Designing a nanobody against a DinB-like protein

An aspartate stands out among the leucines, valines and alanines on one helical face of the target, a DinB-like domain-containing protein from an Actinomycetota bacterium. The binder is a nanobody of 118 residues. All structures and outcomes here are computed, and no experiment backs them. Residues are numbered sequentially along each chain, not by an antibody scheme.

The target sequence is: MWHSGSMAVTPAVLFAEIVLSADRLIQAASISQPAPDQWPPHVVLGHIALNDERNWLVRIESMTSAHRQSQPEPFFDWFEPEAAEVEERFKDLTIDEAGAELLSTRTQIVLALRELSENDWQATAQHSIFGTLTVTDLVLRMLAHDEEHRAGLLLGGEITGTLET

The starting nanobody is: EVQLVESGGGLVQPGGSLRLSCTASGMIDIILAMGWYRQAPGNQRELAATILLSGTTLYADSVKGRFTISRDKNTVYLQMNSLKPEDTAVYYCHLLDLVNGRLVEDYWGQGTQVTVSS

Predicted starting complex, target first:
């Protein structure tokens, strides 16, 4: 069983993967050839960055804060940023600029995780679909979500822009 | 432990050129990203140019085609050509480093002033 004690020595691969996944997404976006009815690559990168800001960072803070204060673990329902908002916010950015936004939000996630105490890593939450999640489980789900988008970018841009967590 | 030494800023006329350099010293392991962000008075810090571990380069749209970022080991260079008054800012070197194979750390330089004025 995975414990926060083992997560106090979180493998460098996990922390590095948070940033390296962004690097791989940016590379995929740069060579992607989306179909006309699909999101352009910069909007895909923007969607992931906005999800970092409103989903992953928010959830990490919520569950660790509740745990630190001895409050009940939070409940997370299905979340997705609104497609129209993503499109509007990122429509005028280049792939490079959207990539920089993603790098920034991934850096914020890594820095937030770095500041967690051994006790904070024991925090849990309940997810409507995935059940009990630790902070580590959230990061692994974020990375899996990244790979779904990256695969879509590389396979001829077949991502619909509705892949959510 | 890690120190960033920036150089190359200054005052130039519009249309001029400058070359910034930033050298990271200390216990550098794996450089995940290194480059420059800039801040004009009254504005937030924004991307100018950065280069990732993969070699992927990112530029602000306002500088693309005029600025060229490159890296040699622990030193990153920003060649700034066809400078405009709106490029006037403090340029901060940024390093995202994987330290001792375990933790990601970010470092910021002290900043170097670039002023483009007649």
């Amino acid at each position: 069983m995975w414990h926060s004690g083992s997560m106090a020595v979180t493998p460098a691969v996990l922390f590095a993967e948070i940033v390296l996944s962004a690097d791989r997404l940016i590379q995929a976006a740069s060579i992607s050839q989306p179909a006309p009815d699909q999101w352009p690559p910069h909007v895909v990168l923007g969607h992931i960055a906005l999800n970092d800001e409103r989903n992953w960072l928010v959830r990490i803070e919520s569950m660790t804060s509740a745990h630190r204060q001895s409050q009940p673990e939070p409940f997370f329902d299905w979340f997705e940023p609104e497609a129209a908002e993503v499109e509007e916010r990122f429509k005028d950015l280049t792939i490079d600029e959207a990539g920089a936004e993603l790098l920034s939000t991934r850096t914020q996630i890594v820095l937030a995780l770095r500041e967690l105490s051994e006790n904070d890593w024991q925090a849990t939450a309940q997810h409507s679909i995935f059940g009990t999640l630790t902070v580590t489980d959230l990061v692994l789900r974020m990375l899996a979500h990244d790979e779904e988008h990256r695969a879509g970018l590389l396979l001829g841009g077949e991502i619909t822009g509705t892949l959510e967590t | 432990e890690v120190q960033l030494v920036e150089s190359g800023g200054g005052l130039v006329q519009p249309g001029g050129s400058l070359r910034l350099s930033c050298t990271a010293s200390g216990m550098i392991d794996i450089i995940l990203a290194m480059g420059w962000y800039r801040q004009a008075p009254g504005n937030q810090r924004e991307l100018a140019a950065t280069i990732l571990l993969s070699g992927t380069t990112l530029y602000a749209d306002s500088v693309k085609g005029r600025f060229t970022i490159s890296r040699d080991k622990n030193t990153v260079y920003l060649q700034m050509n066809s400078l405009k008054p709106e490029d006037t800012a403090v340029y901060y070197c940024h390093l995202l480093d994987l330290v001792n194979g375990r933790l990601v750390e970010d470092y910021w330089g002290q900043g170097t002033q670039v002023t483009v004025s007649s």

That aspartate is the target's D23, and the binder's S54 hydrogen-bonds to it. Binder L32 and L96 rest on target V19, binder L58 lies against target I26, D96 and A100, and binder K64 and E105 form salt bridges with target D96 and R114, respectively. Every edit is made to the binder's running best, initially this starting design.

What happens with L58I in CDR2 and L98I in CDR3? Predicted binding is much weaker. The leucines lie against target I26, D96 and A100, and against A16, respectively, but the variant cannot be placed reliably. Isoleucine branches closer to the backbone and may fit one spot poorly, though the pair does not reveal which. Both edits are dropped.

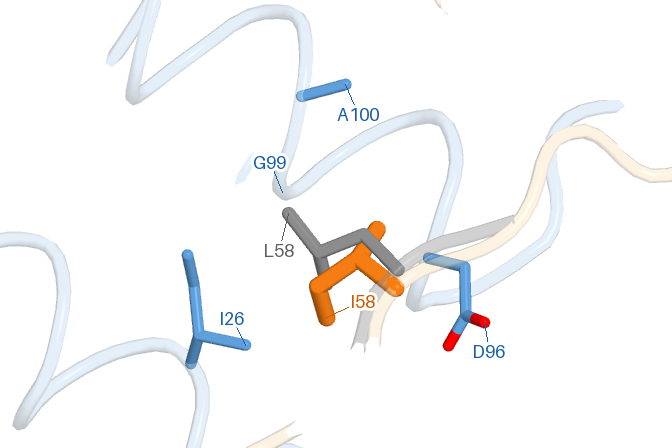
L58I is overlaid on the earlier pose near target I26, D96, G99 and A100, with the old side chain gray, the new one orange and target residues blue. Dashes in these pictures mark polar contacts in a single prediction; a bond that most other predictions lack is treated as absent in the text.

How do T56F and L58N, both in CDR2, fare? The variant is predicted to bind far worse and is set aside. Binder T56 only grazes target D23, I26 and Q27, and the model finds no convincing arrangement for the new side chains. A bulky ring may crowd that spot, or polar asparagine may be a poor substitute for leucine against target I26.

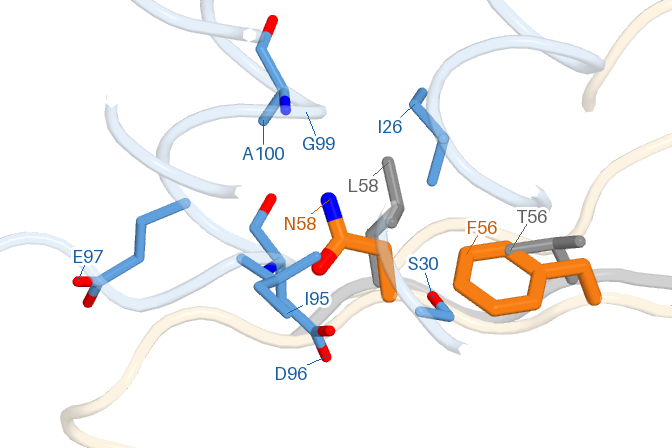
T56F and L58N are overlaid on the earlier pose near target I26, S30, D96 and A100.

What about L96M and G101T in CDR3? Predicted binding is again much weaker, so neither stays. Binder L96 sits on target V19 and G101 brushes target A12, whereas the variant has no dependable docking position. Methionine is more flexible than leucine, and threonine restricts a backbone that glycine leaves free, so either could unsettle the loop.

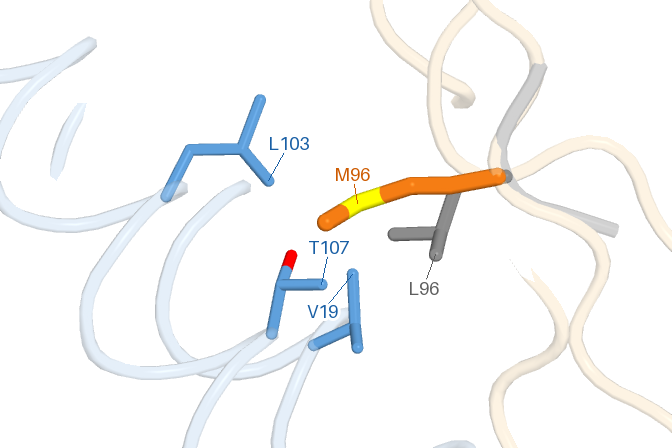
L96M is overlaid on the earlier pose beside target V19, L103 and T107.

What does L98V do alone in CDR3? It is predicted to bind better and becomes the running best. Leucine presses on target A16, while the shorter valine hardly reaches it. Elsewhere, binder L52 gains target L103 and binder L53 gains target L20, as binder L58 leaves A100 and binder D106 loses its packing on L111. Less bulk here may let the nanobody settle differently against the helices.

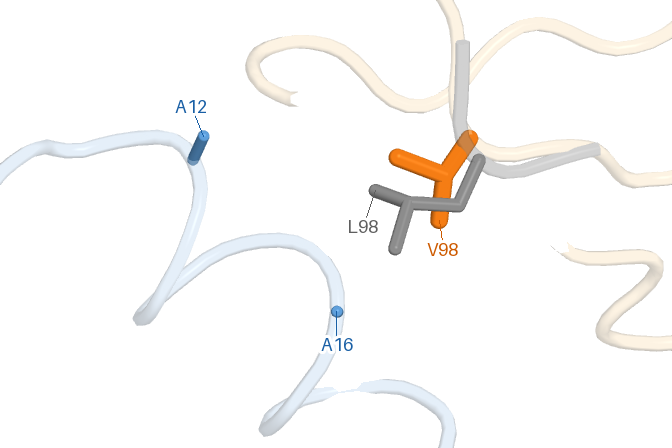
L98V is shown with target A12 and A16.

With V98 in place, what comes of L52F in CDR2 and D106E in CDR3? Predicted binding is stronger, and both are carried forward. The phenylalanine keeps leucine's contacts with target D23 and L103 and adds I26. The glutamate, a carbon longer than aspartate, lies against target L111 instead of grazing it. Binder T56 now hydrogen-bonds to D23 and meets I26, and binder L58 reaches G99, although binder L53 loses L20 and binder D61 loses its backbone hydrogen bond with E97. Fuller coverage of nonpolar surface is a plausible reason, but the credit cannot be divided.

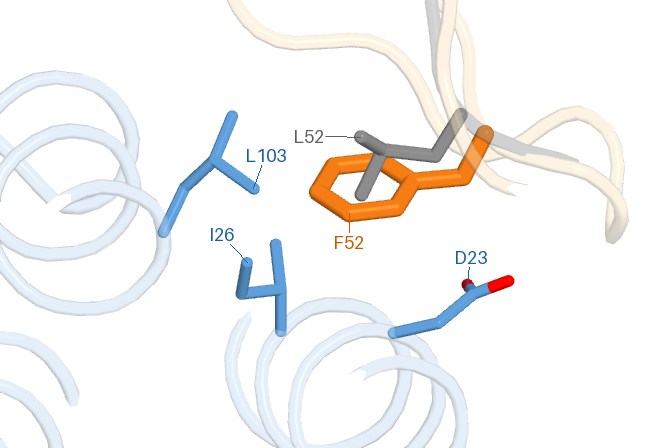
L52F is shown with target D23, I26 and L103.

Next, how do S54T and Y59I at CDR2 turn out? The design is predicted to bind much worse, and the running best stands. Binder S54 bonds to target D23 through both backbone and side chain, and Y59 has a backbone hydrogen bond with target D96. No trustworthy complex emerges for the variant. Both replacements branch next to the backbone, which might disturb the geometry these bonds need.

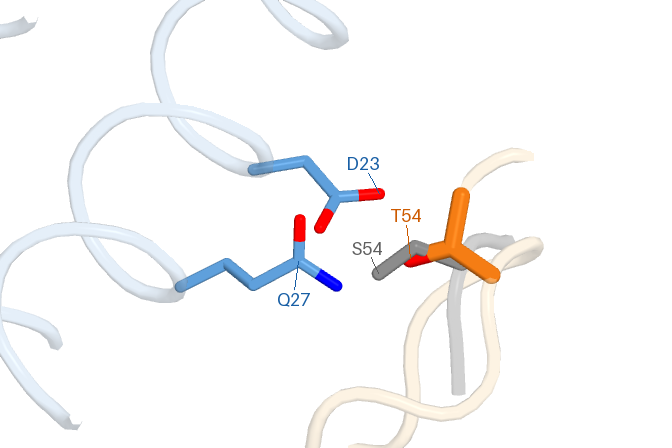
S54T is overlaid on the earlier pose near target D23 and Q27.

What follows from L32M in CDR1? Predicted binding is far weaker, and leucine stays. Methionine retains the contacts with target V19 and L20 and adds A16, while binder V104 also reaches V19. These contacts do not explain the loss, a reminder that touching more of the target is not necessarily an improvement.

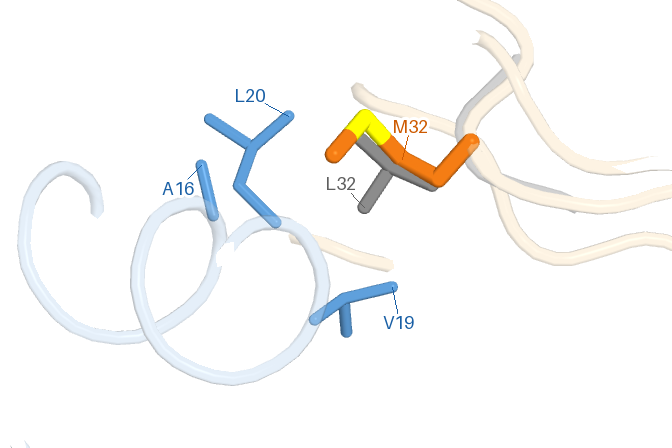
L32M is shown with target A16, V19 and L20.

How does L96E in CDR3 compare? It is predicted to bind far worse and is discarded. Leucine covers target V19, but with glutamate the nanobody's placement becomes uncertain. Burying a charge against a nonpolar side chain is generally costly, and that may be the trouble here.

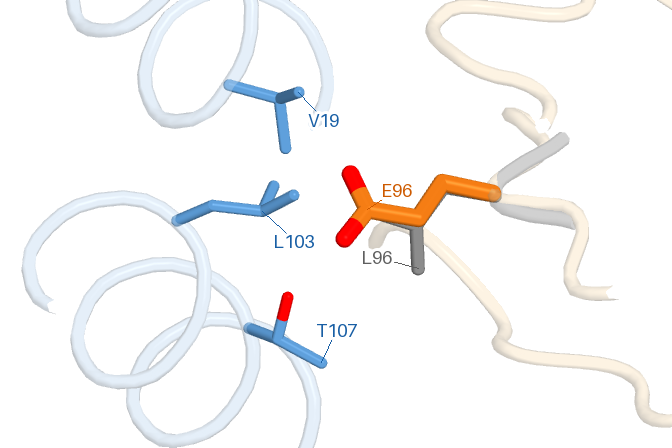
L96E is overlaid on the earlier pose beside target V19, L103 and T107.

And L32D in CDR1 with V98Q in CDR3? Predicted binding is much weaker, and neither is kept. Binder L32 lies on target V19 and L20, and V98 skims A16, while the variant yields no credible pose. Both edits bring polar groups to a greasy stretch of helix, a likely mismatch, though their separate effects are unknown.

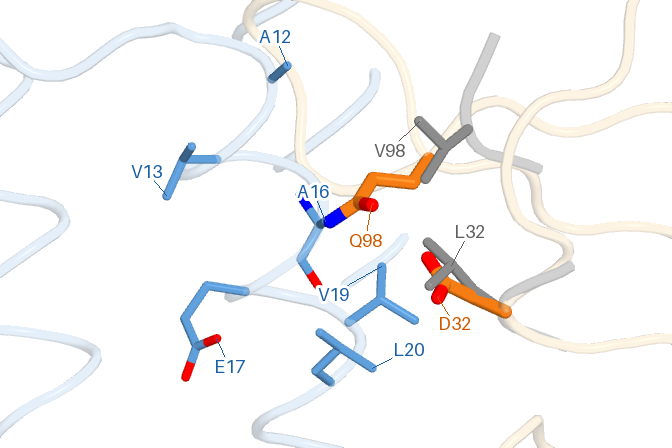
L32D and V98Q are overlaid on the earlier pose near target A16, E17, V19 and L20.

What do D97V and R102E do in CDR3? Together they are predicted to bind better, and both join the running best. Position 97 has no lasting contact with the target before or after. Binder E102 keeps the backbone-to-backbone hydrogen bond that R102 has by now formed with target A12, and also nestles against that alanine. The closer fit may help, or valine may influence the loop's shape, but neither edit is tested alone.

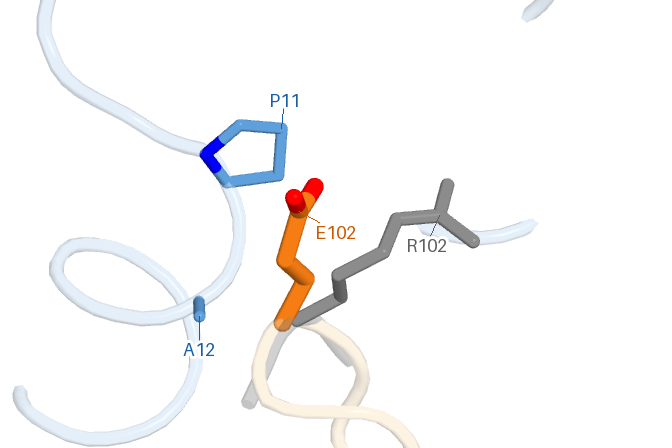
R102E is shown with target P11 and A12.

What is the result of T56Y in CDR2 with E106D in CDR3? Predicted binding is far weaker, so T56 and E106 remain. Tyrosine spreads across target I26, Q27 and S30 but gives up threonine's hydrogen bond to D23. Aspartate only brushes target L111 and R114, where glutamate sits firmly on L111. Binder T50 also loses contact with target L103. The missing hydrogen bond and the shorter reach could each contribute.

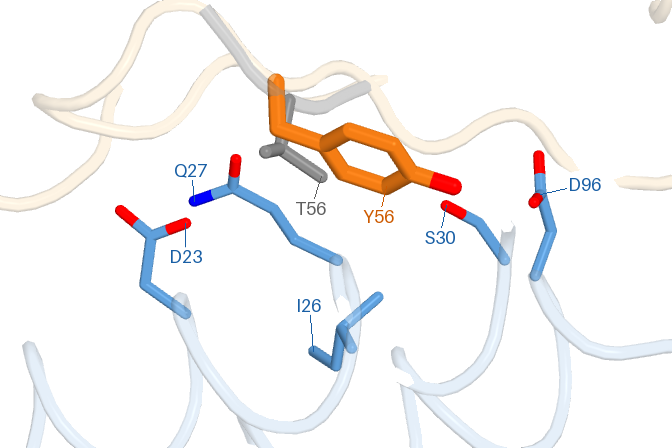
T56Y is shown with target D23, I26, Q27, S30 and D96.

How does L96Y in CDR3 fare? This variant is predicted to bind much worse and is not kept. Tyrosine trades leucine's contact with target V19 for packing and a hydrogen bond at target T107. Binder K64 moves against target D96, but binder D61, V104 and E106 lose their hold on target T94, V110 and L111, respectively. The ring seems to shift the interface at a cost its new bond cannot repay. Since methionine and glutamate also appear in poorer designs, leucine's shape may matter as well as its greasiness.

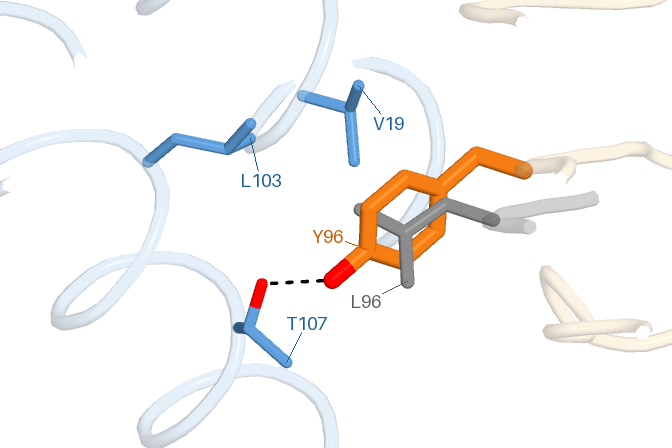
L96Y is shown with target V19, L103 and T107.

What happens with S54Y in CDR2 and L103V in CDR3? Predicted binding is weaker, and the running best is unchanged. Tyrosine loses serine's hydrogen bonding to target D23 and makes only glancing contact with it and L20. Binder V103 settles on target F15, whereas the leucine just skims A12 and F15. The lost bonding probably outweighs that gain, although the edits are not separated.

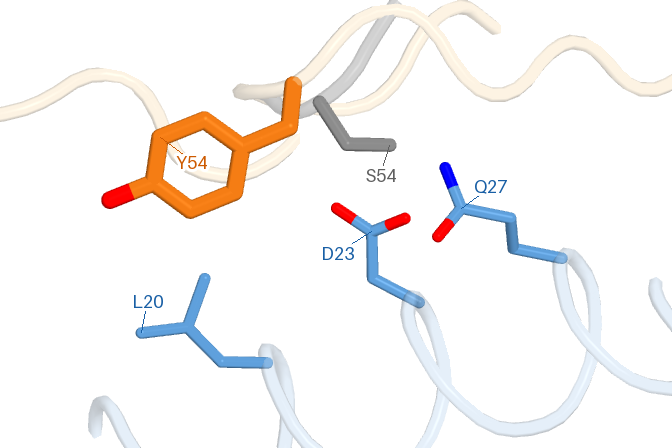
S54Y is shown with target L20, D23 and Q27.

What about L32P in CDR1 and L58F in CDR2? The pair is predicted to bind far worse and is dropped. Binder L32 covers target V19 and L20, and L58 fits against I26, D96 and G99, but the model cannot seat the variant with any certainty. Proline constrains the backbone, and phenylalanine may be too large for leucine's place.

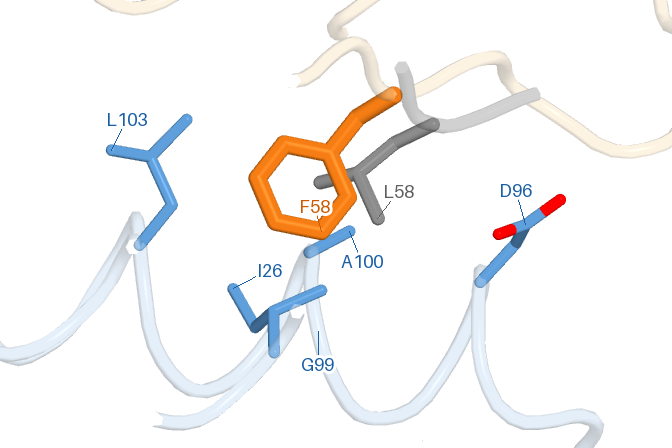
L58F is shown with target I26, D96, G99, A100 and L103.

How does L58F do when paired with L96V in CDR3? Predicted binding is much weaker, and both leucines stay. With no reliable pose, nothing can be said of what replaces their contacts with target I26, D96 and G99, and with V19. Valine may fall short of V19, or the ring may again be at fault. Every variant at position 58 carries a second edit, so the case for leucine there is only suggestive.

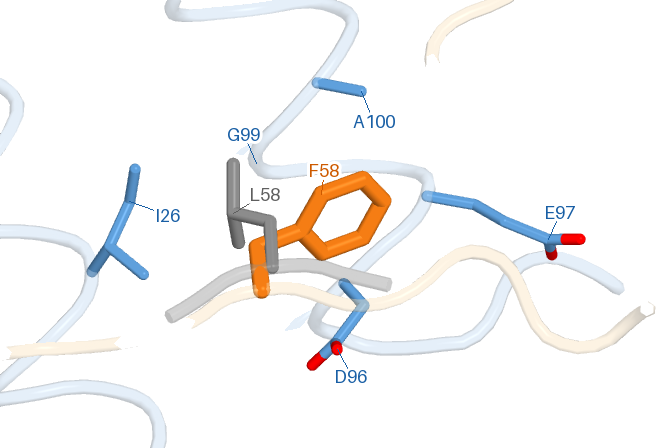
L58F is overlaid on the earlier pose near target I26, D96, G99 and A100.

The best design overall carries L52F, D97V, L98V, R102E and D106E. It is predicted to bind far better than the start, and its interface is modelled with confidence.

Its sequence is: EVQLVESGGGLVQPGGSLRLSCTASGMIDIILAMGWYRQAPGNQRELAATIFLSGTTLYADSVKGRFTISRDKNTVYLQMNSLKPEDTAVYYCHLLVVVNGELVEEYWGQGTQVTVSS

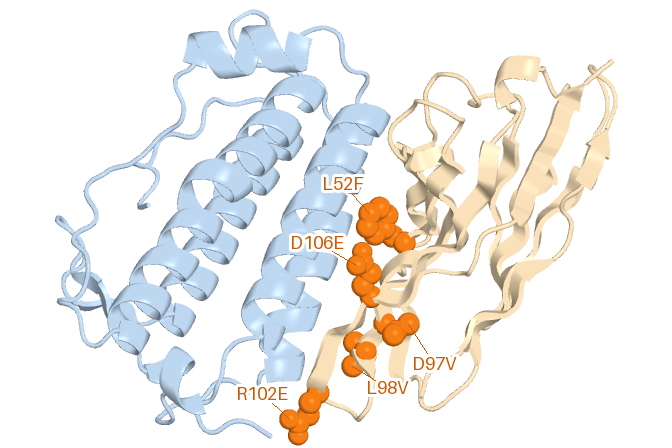
The final complex shows the target in pale blue, the binder in pale orange and the side chains that differ from the start as orange spheres.

So what does this target want from a binder? The predictions favor small hydroxyl side chains at binder positions 54 and 56 to hydrogen-bond with target D23, with F52 and L58 covering target I26 and F52 also reaching target L103. Over target V19 they favor leucine at 32 and 96, where even nonpolar replacements appear only in poorer designs. Near target A16, the smaller valine is preferred to leucine at 98.

Around this core, the favored model has binder E102 on target A12, V104 on F15, A16 and V110, and E106 reaching L111. It retains the salt bridges from binder K64 to target D96 and from binder E105 to target R114, though no trial edits either. The predictions argue against charge over target V19, bulky rings at binder positions 54, 56 and 96, and, less certainly, any replacement of L58.